The target is an RNase H type-1 domain-containing protein from Lacticaseibacillus.

Target sequence: MLKLYTDAATKGNPGPSGAGILIVGHGEPVEQSVALPVMSNHQAEFRAAALGLEAVINQGWQDEQVTLITDSQIVVDALDKQYAKHFAAEVTAIVQLADQIKLVIPTWRNDHSNRRAHELAQVGLHAAEKRLAN

Starting minibinder sequence: MSPGERRIAESRTRIVTNSKQEIEFLKAQIAAAGGTSPAALEDKRQTEALLAQKQRILAELLAQ

The two are predicted to dock like this:
Amino acid sequence: MLKLYTDAATKGNPGPSGAGILIVGHGEPVEQSVALPVMSNHQAEFRAAALGLEAVINQGWQDEQVTLITDSQIVVDALDKQYAKHFAAEVTAIVQLADQIKLVIPTWRNDHSNRRAHELAQVGLHAAEKRLAN
Amino acid sequence: MSPGERRIAESRTRIVTNSKQEIEFLKAQIAAAGGTSPAALEDKRQTEALLAQKQRILAELLAQ
């Protein structure tokens, strides 16, 4: 069993964004920070979830049960219902990734429970902001 | 039945199947939880709350 924590940081709405990804439960933790282009805060949360699921697959851990932990209720609801009216492309992407994994359980937790993923998302946001300043 | 109606029905069946798998996994986690530390008890409570939420979602899906 794995725990996958994802978070996004966006400056503005829309604005430059970053994703943070933490996977624990299979040896050493896997951590990623990703600079994202300008997007809305909800788009960034969907993208962080997609990148997290991709990271599980890229590690070769698709046969694990994965608890996806996020403070984004829209992501949890979209995975539970496989639908979000204004985010059809984003939902399609994360559902297709989740379908490659044995079991993905979307779970909401507050931001205090997601501190490391938040830190990683801020690193990604900082990189995205530097890219725009140039 | 139109192709759009067929896709909706197939998607709903897959969502219901997935929801049942989540519920079975969470039940197994709760049954296996035996720790008595404050952290273990809180983890079990969070899992029980998640199970209740997933059961409510399944009930809504089946009522449609």

All structures and binding changes here are a model's predictions, not measurements.

## Design 1: R14M and F25L

What happens when the binder's first helix takes R14M and F25L together?

Prediction: The design ranks worse than the starting sequence, which remains the baseline. R14 forms a salt bridge with the target's D99 and a hydrogen bond with its Q82, while F25 lies against target residues M1, Q65, L103 and I105. Methionine cannot supply that salt bridge, and leucine offers less surface than phenylalanine. The variant cannot be placed reliably on the target, and neither mutation can be singled out.

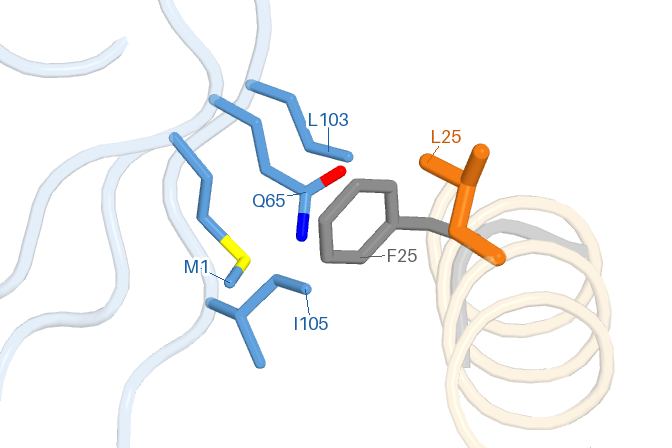
F25L near target M1, Q65, L103 and I105, with the old side chain gray, the new one orange and target residues blue. Only one of the repeated predictions is pictured each time, with dashes for its possible hydrogen bonds; the text follows the consensus of the predictions, so the two can differ.

## Design 2: R14K and E22Y

How does the same helix respond to R14K with E22Y?

Prediction: This is a better predicted binder, and both mutations enter the baseline. K14 keeps the salt bridge to target D99 and rests against Q82. E22 touches target I105 but holds a negative charge near the acidic D80. Tyrosine removes that charge, covers target L103, I105 and P106, and hydrogen-bonds to the V104 backbone. Binder I15 also gains contact with target K81. Less repulsion and more nonpolar packing plausibly explain the gain, though the two mutations are not separated here.

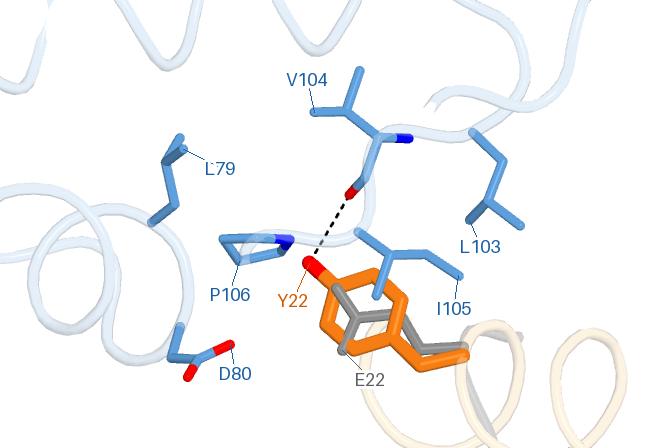
E22Y among target L79, D80 and L103 to P106.

## Design 3: I57L

Does moving a side-chain branch, with I57L in the second helix, matter?

Prediction: The design ranks better, so L57 is carried forward. Isoleucine contacts the target's D80, whereas leucine reaches both D80 and K81. Branching farther from the backbone may fit this target helix better. The gain comes even though binder Y22 loses its hydrogen bond to the target's V104 backbone.

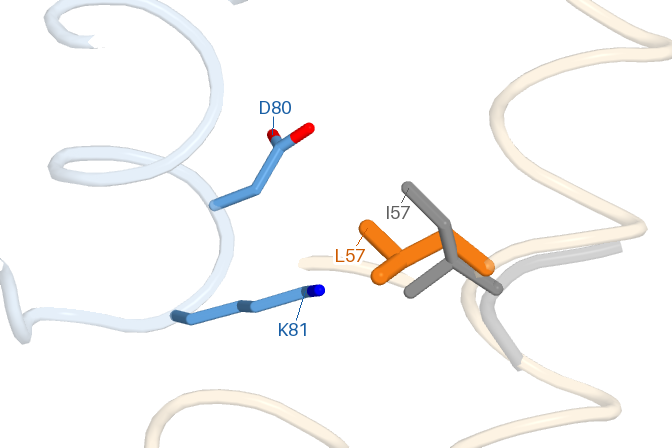
I57L beside target D80 and K81.

## Design 4: K14R and L26K

What follows from combining K14R and L26K in the first helix?

Prediction: Predicted binding is greatly reduced, and the baseline stands. K14 engages target Q82 and D99, and L26 sits against target I105. No dependable binding arrangement emerges for the variant. Arginine preserves the charge at position 14, so the likelier problem is L26K, which puts a charge where leucine meets a hydrophobic strand residue.

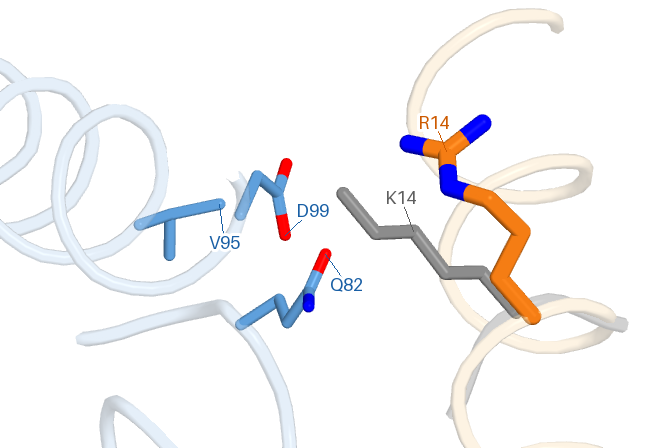
K14R near target Q82, V95 and D99, with the variant superimposed on the earlier design's pose.

## Design 5: F25V

What does trading an aromatic ring for a short branched side chain, F25V, do?

Prediction: Predicted binding is essentially unchanged, and F25 stays in the baseline. Valine still meets target Q65, L103 and I105 but no longer reaches M1, while binder Q21 picks up contact with target L103. The ring appears dispensable, perhaps because neighbouring contacts compensate.

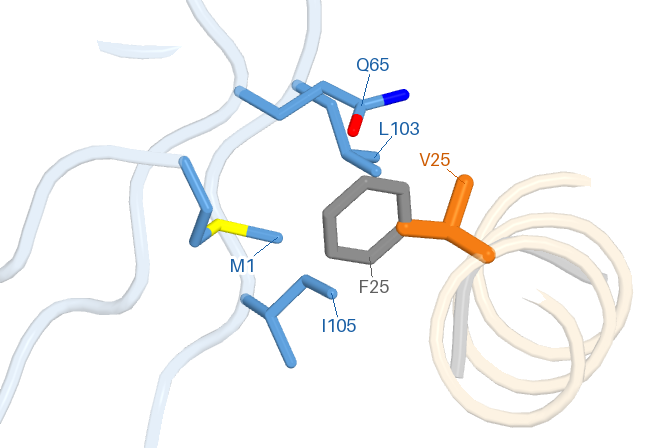
F25V facing target M1, Q65, L103 and I105.

## Design 6: K54N

How does the second helix fare with K54N?

Prediction: This is a far poorer predicted binder and is set aside. K54 links two parts of the target, forming a salt bridge with helical D80 and a hydrogen bond with the backbone of strand residue P106. Asparagine is neutral and probably too short to do the same job. The variant's position on the target is uncertain, so its new contacts cannot be read.

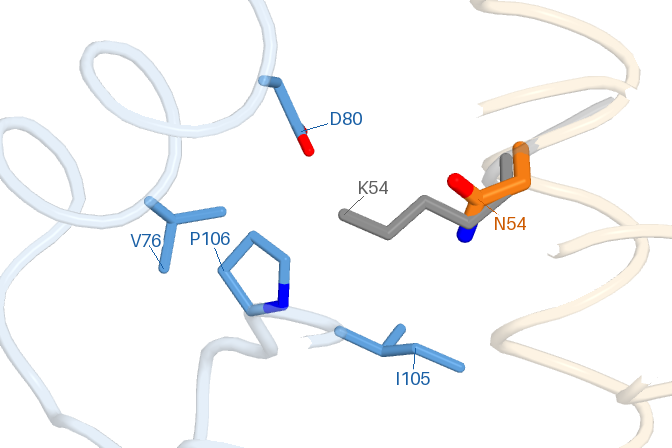
K54N near target V76, D80, I105 and P106, with the variant overlaid on the earlier design's pose.

## Design 7: F25A

What if F25A cuts the side chain down to a methyl group?

Prediction: Predicted binding is improved, and A25 joins the baseline. Alanine only grazes target Q65, L103 and I105, where phenylalanine packs. Elsewhere, binder Q29 now contacts target M1 and hydrogen-bonds to Q65, and binder L50 reaches target I105. Removing the ring may let both helices settle against the target's strands in a way that valine does not. A residue can touch a broad patch without being the best fit for it.

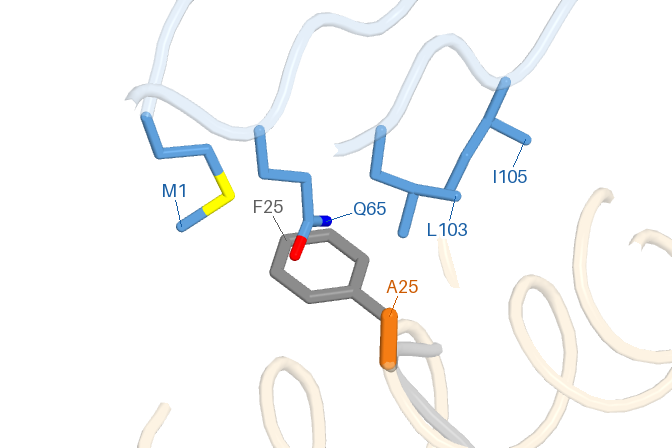
F25A opposite target M1, Q65, L103 and I105.

## Design 8: Y22Q and L50Y

What happens when Y22Q removes a tyrosine from the first helix and L50Y adds one to the second?

Prediction: The design ranks far worse, and neither mutation is kept. Q22 hydrogen-bonds to the target's V104 backbone and touches I105, but gives up tyrosine's packing on L103 and P106. Y50 keeps target T107 and exchanges I105 for T67 and R109, with a hydrogen bond to the latter. Binder Q29 loses its bond to target Q65. The new polar contacts seem not to replace the lost hydrophobic fit, though either mutation could be responsible.

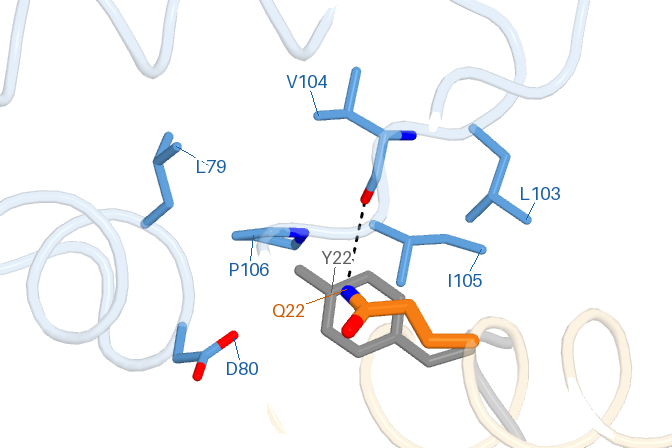
Y22Q among target L79, D80 and L103 to P106.

## Design 9: K14R

What does K14R do on its own?

Prediction: The design ranks about the same, and the baseline keeps lysine. Arginine retains the salt bridge to target D99 and the packing against Q82, without lysine's hydrogen bond to Q82. Either positive side chain appears to serve. That points more firmly to L26K as the trouble in design 4, although the baseline differs at position 25.

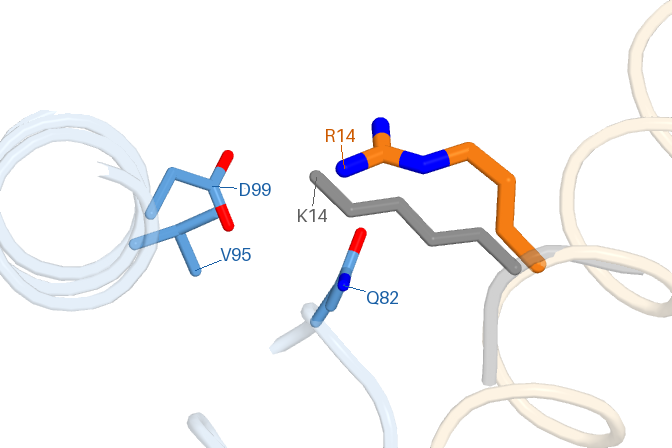
K14R beside target Q82, V95 and D99.

## Design 10: L50I

How does swapping leucine for its isomer, L50I, affect the second helix?

Prediction: This is a poorer predicted binder, so L50 stays. Leucine spans the target's strand residues I105 and T107, whereas isoleucine touches only T107. The two are similarly hydrophobic, which suggests that shape and reach toward I105 matter here.

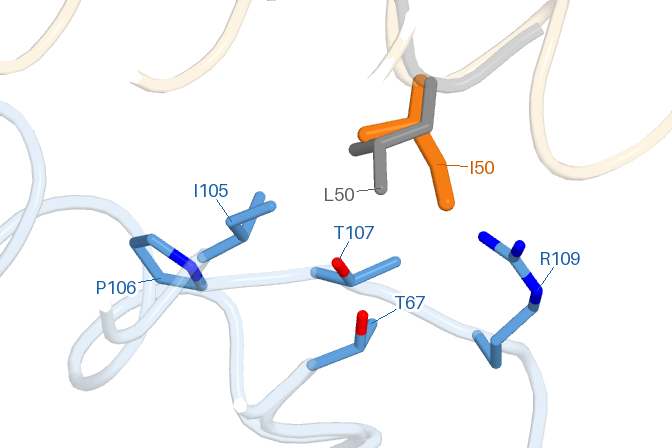
L50I near target T67, I105, P106, T107 and R109.

## Design 11: Q46M

What comes of replacing a polar side chain in the second helix through Q46M?

Prediction: Predicted binding is about unchanged, and Q46 remains. Glutamine both lies against target R109 and hydrogen-bonds to it, while methionine keeps only the packing. The bond may add little, as often happens when water can satisfy the same groups.

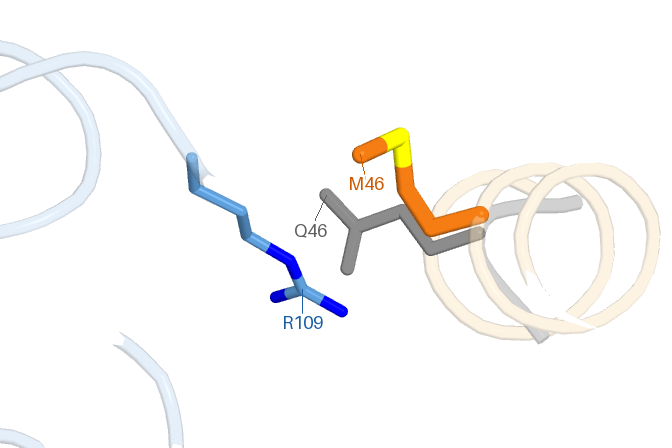
Q46M next to target R109.

## Design 12: N18F and A52K

How do N18F in the first helix and A52K in the second work together?

Prediction: The design ranks far worse, leaving the baseline in place. N18 just brushes target Q82, and phenylalanine makes fuller contact with it. Position 52 has no consistent target partner as either residue. Binder Y22 regains its bond to the target's V104 backbone, while binder L50 loses target I105. The bulky ring might shift the binder, but these contacts do not clearly explain so large a drop.

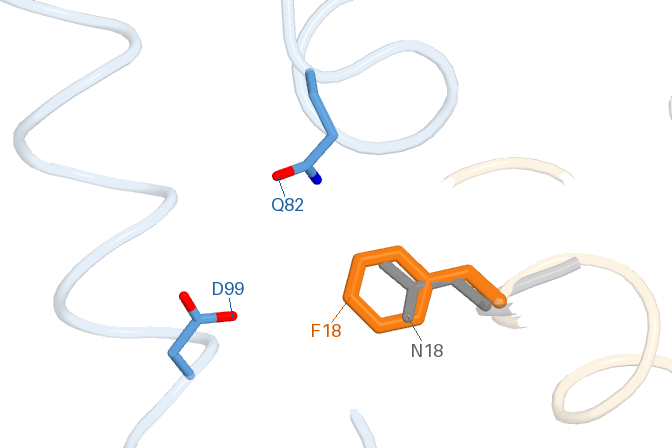
N18F near target Q82 and D99.

## Design 13: A25H

What does A25H, which introduces a polar ring, do to the first helix's fit?

Prediction: Predicted binding is sharply reduced, and A25 is retained. Histidine presses against target Q65 and L103, which alanine hardly reaches. Added contact alone does not account for the loss. With phenylalanine and valine also trailing alanine, this spot seems to favor a very small residue, and partly burying a polar ring may carry a further cost.

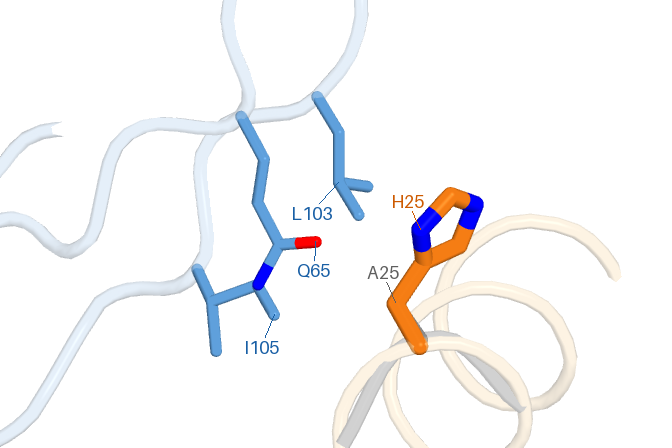
A25H facing target Q65, L103 and I105.

## Design 14: K54H and L57R

What if K54H and L57R move the positive charge along the second helix?

Prediction: This is a much poorer predicted binder, and both mutations are dropped. R57 forms a salt bridge with target D80, where leucine simply packs. H54 touches target I105 and hydrogen-bonds to T107, but lacks lysine's links to D80 and the P106 backbone. In the first helix, K14 loses its salt bridge to target D99, Q29 loses its bond to target Q65, and I15 trades target Q82 for D80. Pairing with D80 from another position may pull the whole binder out of alignment.

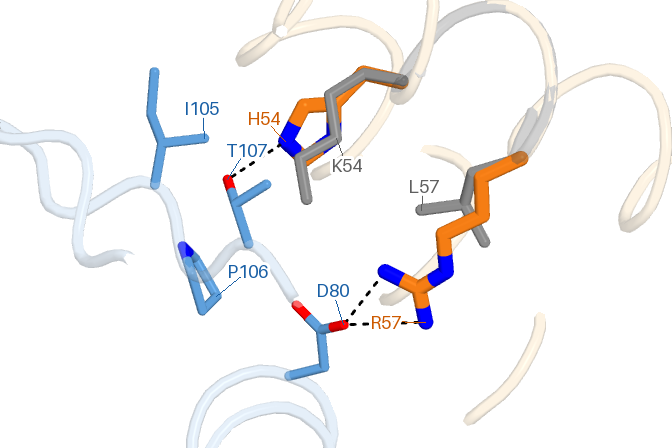
K54H and L57R near target D80, I105, P106 and T107, with the old binder overlaid on the new pose.

## Design 15: K14L

How does the design respond when K14L makes position 14 nonpolar?

Prediction: It ranks worse, so K14 stays. Leucine still rests on target Q82 but can form neither the hydrogen bond to it nor the salt bridge to D99. Arginine also lacks that hydrogen bond in design 9 without a penalty, so the missing charge is the likelier cause.

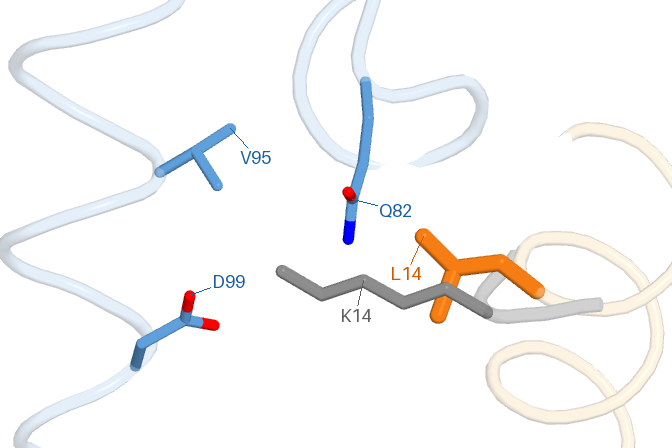
K14L beside target Q82, V95 and D99.

## Design 16: I15K and N18H

What is the effect of I15K and N18H, a turn apart on the first helix?

Prediction: Predicted binding is greatly reduced, and the baseline holds. I15 lies against target K81 and Q82, whereas K15 keeps only K81. H18 gains a hydrogen bond to target Q82, which asparagine scarcely contacts. Placing one lysine against another may be repulsive, although a larger residue at position 18 could also hurt, as it may in design 12.

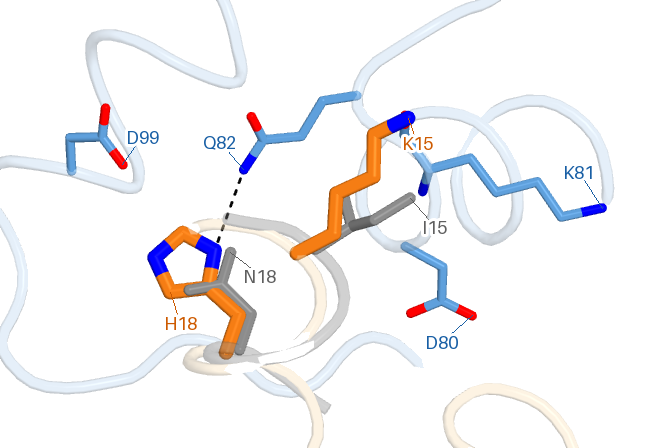
I15K and N18H among target D80, K81, Q82 and D99.

## Design 17: I15V

Does removing a single carbon, with I15V, make a difference?

Prediction: This is a comparable predicted binder, and I15 is kept. Valine preserves isoleucine's contacts with target K81 and Q82, so a smaller branched hydrophobic residue appears sufficient.

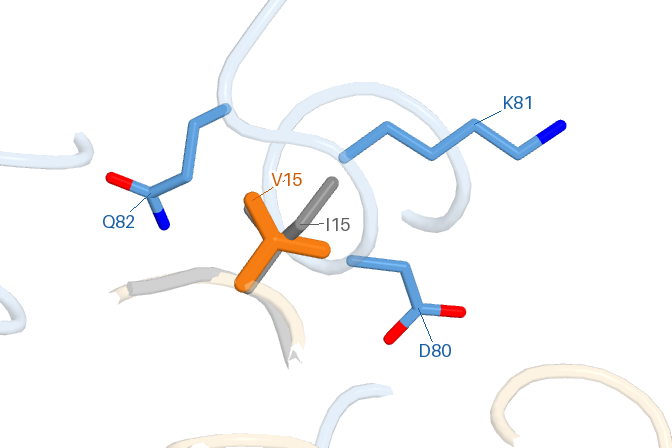
I15V next to target D80, K81 and Q82.

## Design 18: Q46Y

What does an aromatic side chain bring to the second helix through Q46Y?

Prediction: The design ranks about level with the baseline, which retains Q46. Tyrosine still lies against target R109, but hydrogen-bonds to target S113 instead. Together with Q46M, this suggests a tolerant position where several side chains can accompany R109.

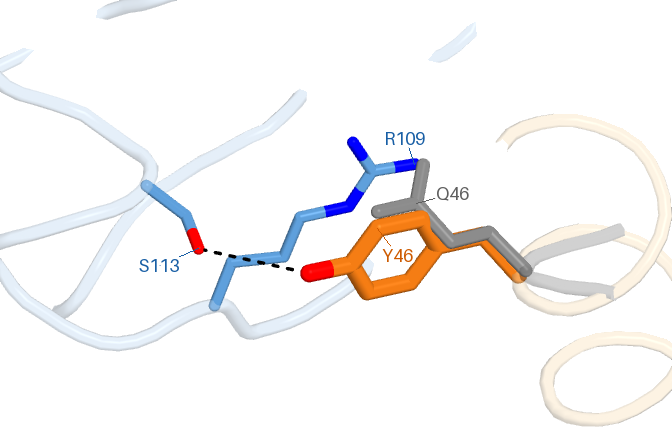
Q46Y beside target R109 and S113.

## The best design

Design 7 is the overall best. It carries R14K, E22Y, F25A and I57L, and is a far better predicted binder than the start, with a confidently modelled interface.

Final sequence: MSPGERRIAESRTKIVTNSKQYIEALKAQIAAAGGTSPAALEDKRQTEALLAQKQRLLAELLAQ

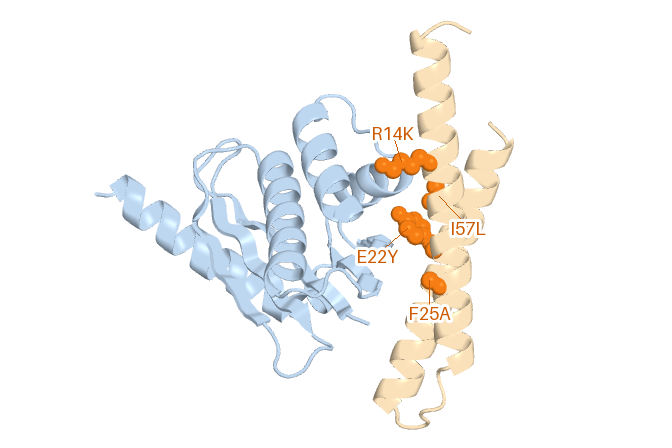
The final complex, with the target pale blue, the binder pale orange and the side chains changed by R14K, E22Y, F25A and I57L as orange spheres.

## What this target wants from a binder

The predictions favor nonpolar cover over the target strand from L103 to T107, centred on I105. On the binder, that means tyrosine at 22 and leucines at 26 and 50, with a small alanine at 25 that seems to let its neighbours approach.

Around this patch, they favor well-placed positive charges: lysine at 54 to link target D80 with the P106 backbone, and lysine or arginine at 14 for target D99. Isoleucine or valine at 15 suits target K81 and Q82, and leucine at 57 fits against target D80. Binder Q29 meets target M1 and Q65, and binder D43 pairs with target K3, though neither position is varied here. Binder position 46 accepts glutamine, methionine or tyrosine.

The predictions argue against removing the binder's charge at 14 or 54, adding bulk at 25, especially histidine, or using isoleucine at 50. On the weaker evidence of paired mutations, they also discourage lysine at 15 or 26, rings at 18 or 50, glutamate or glutamine at 22, and moving the positive charge from 54 to 57.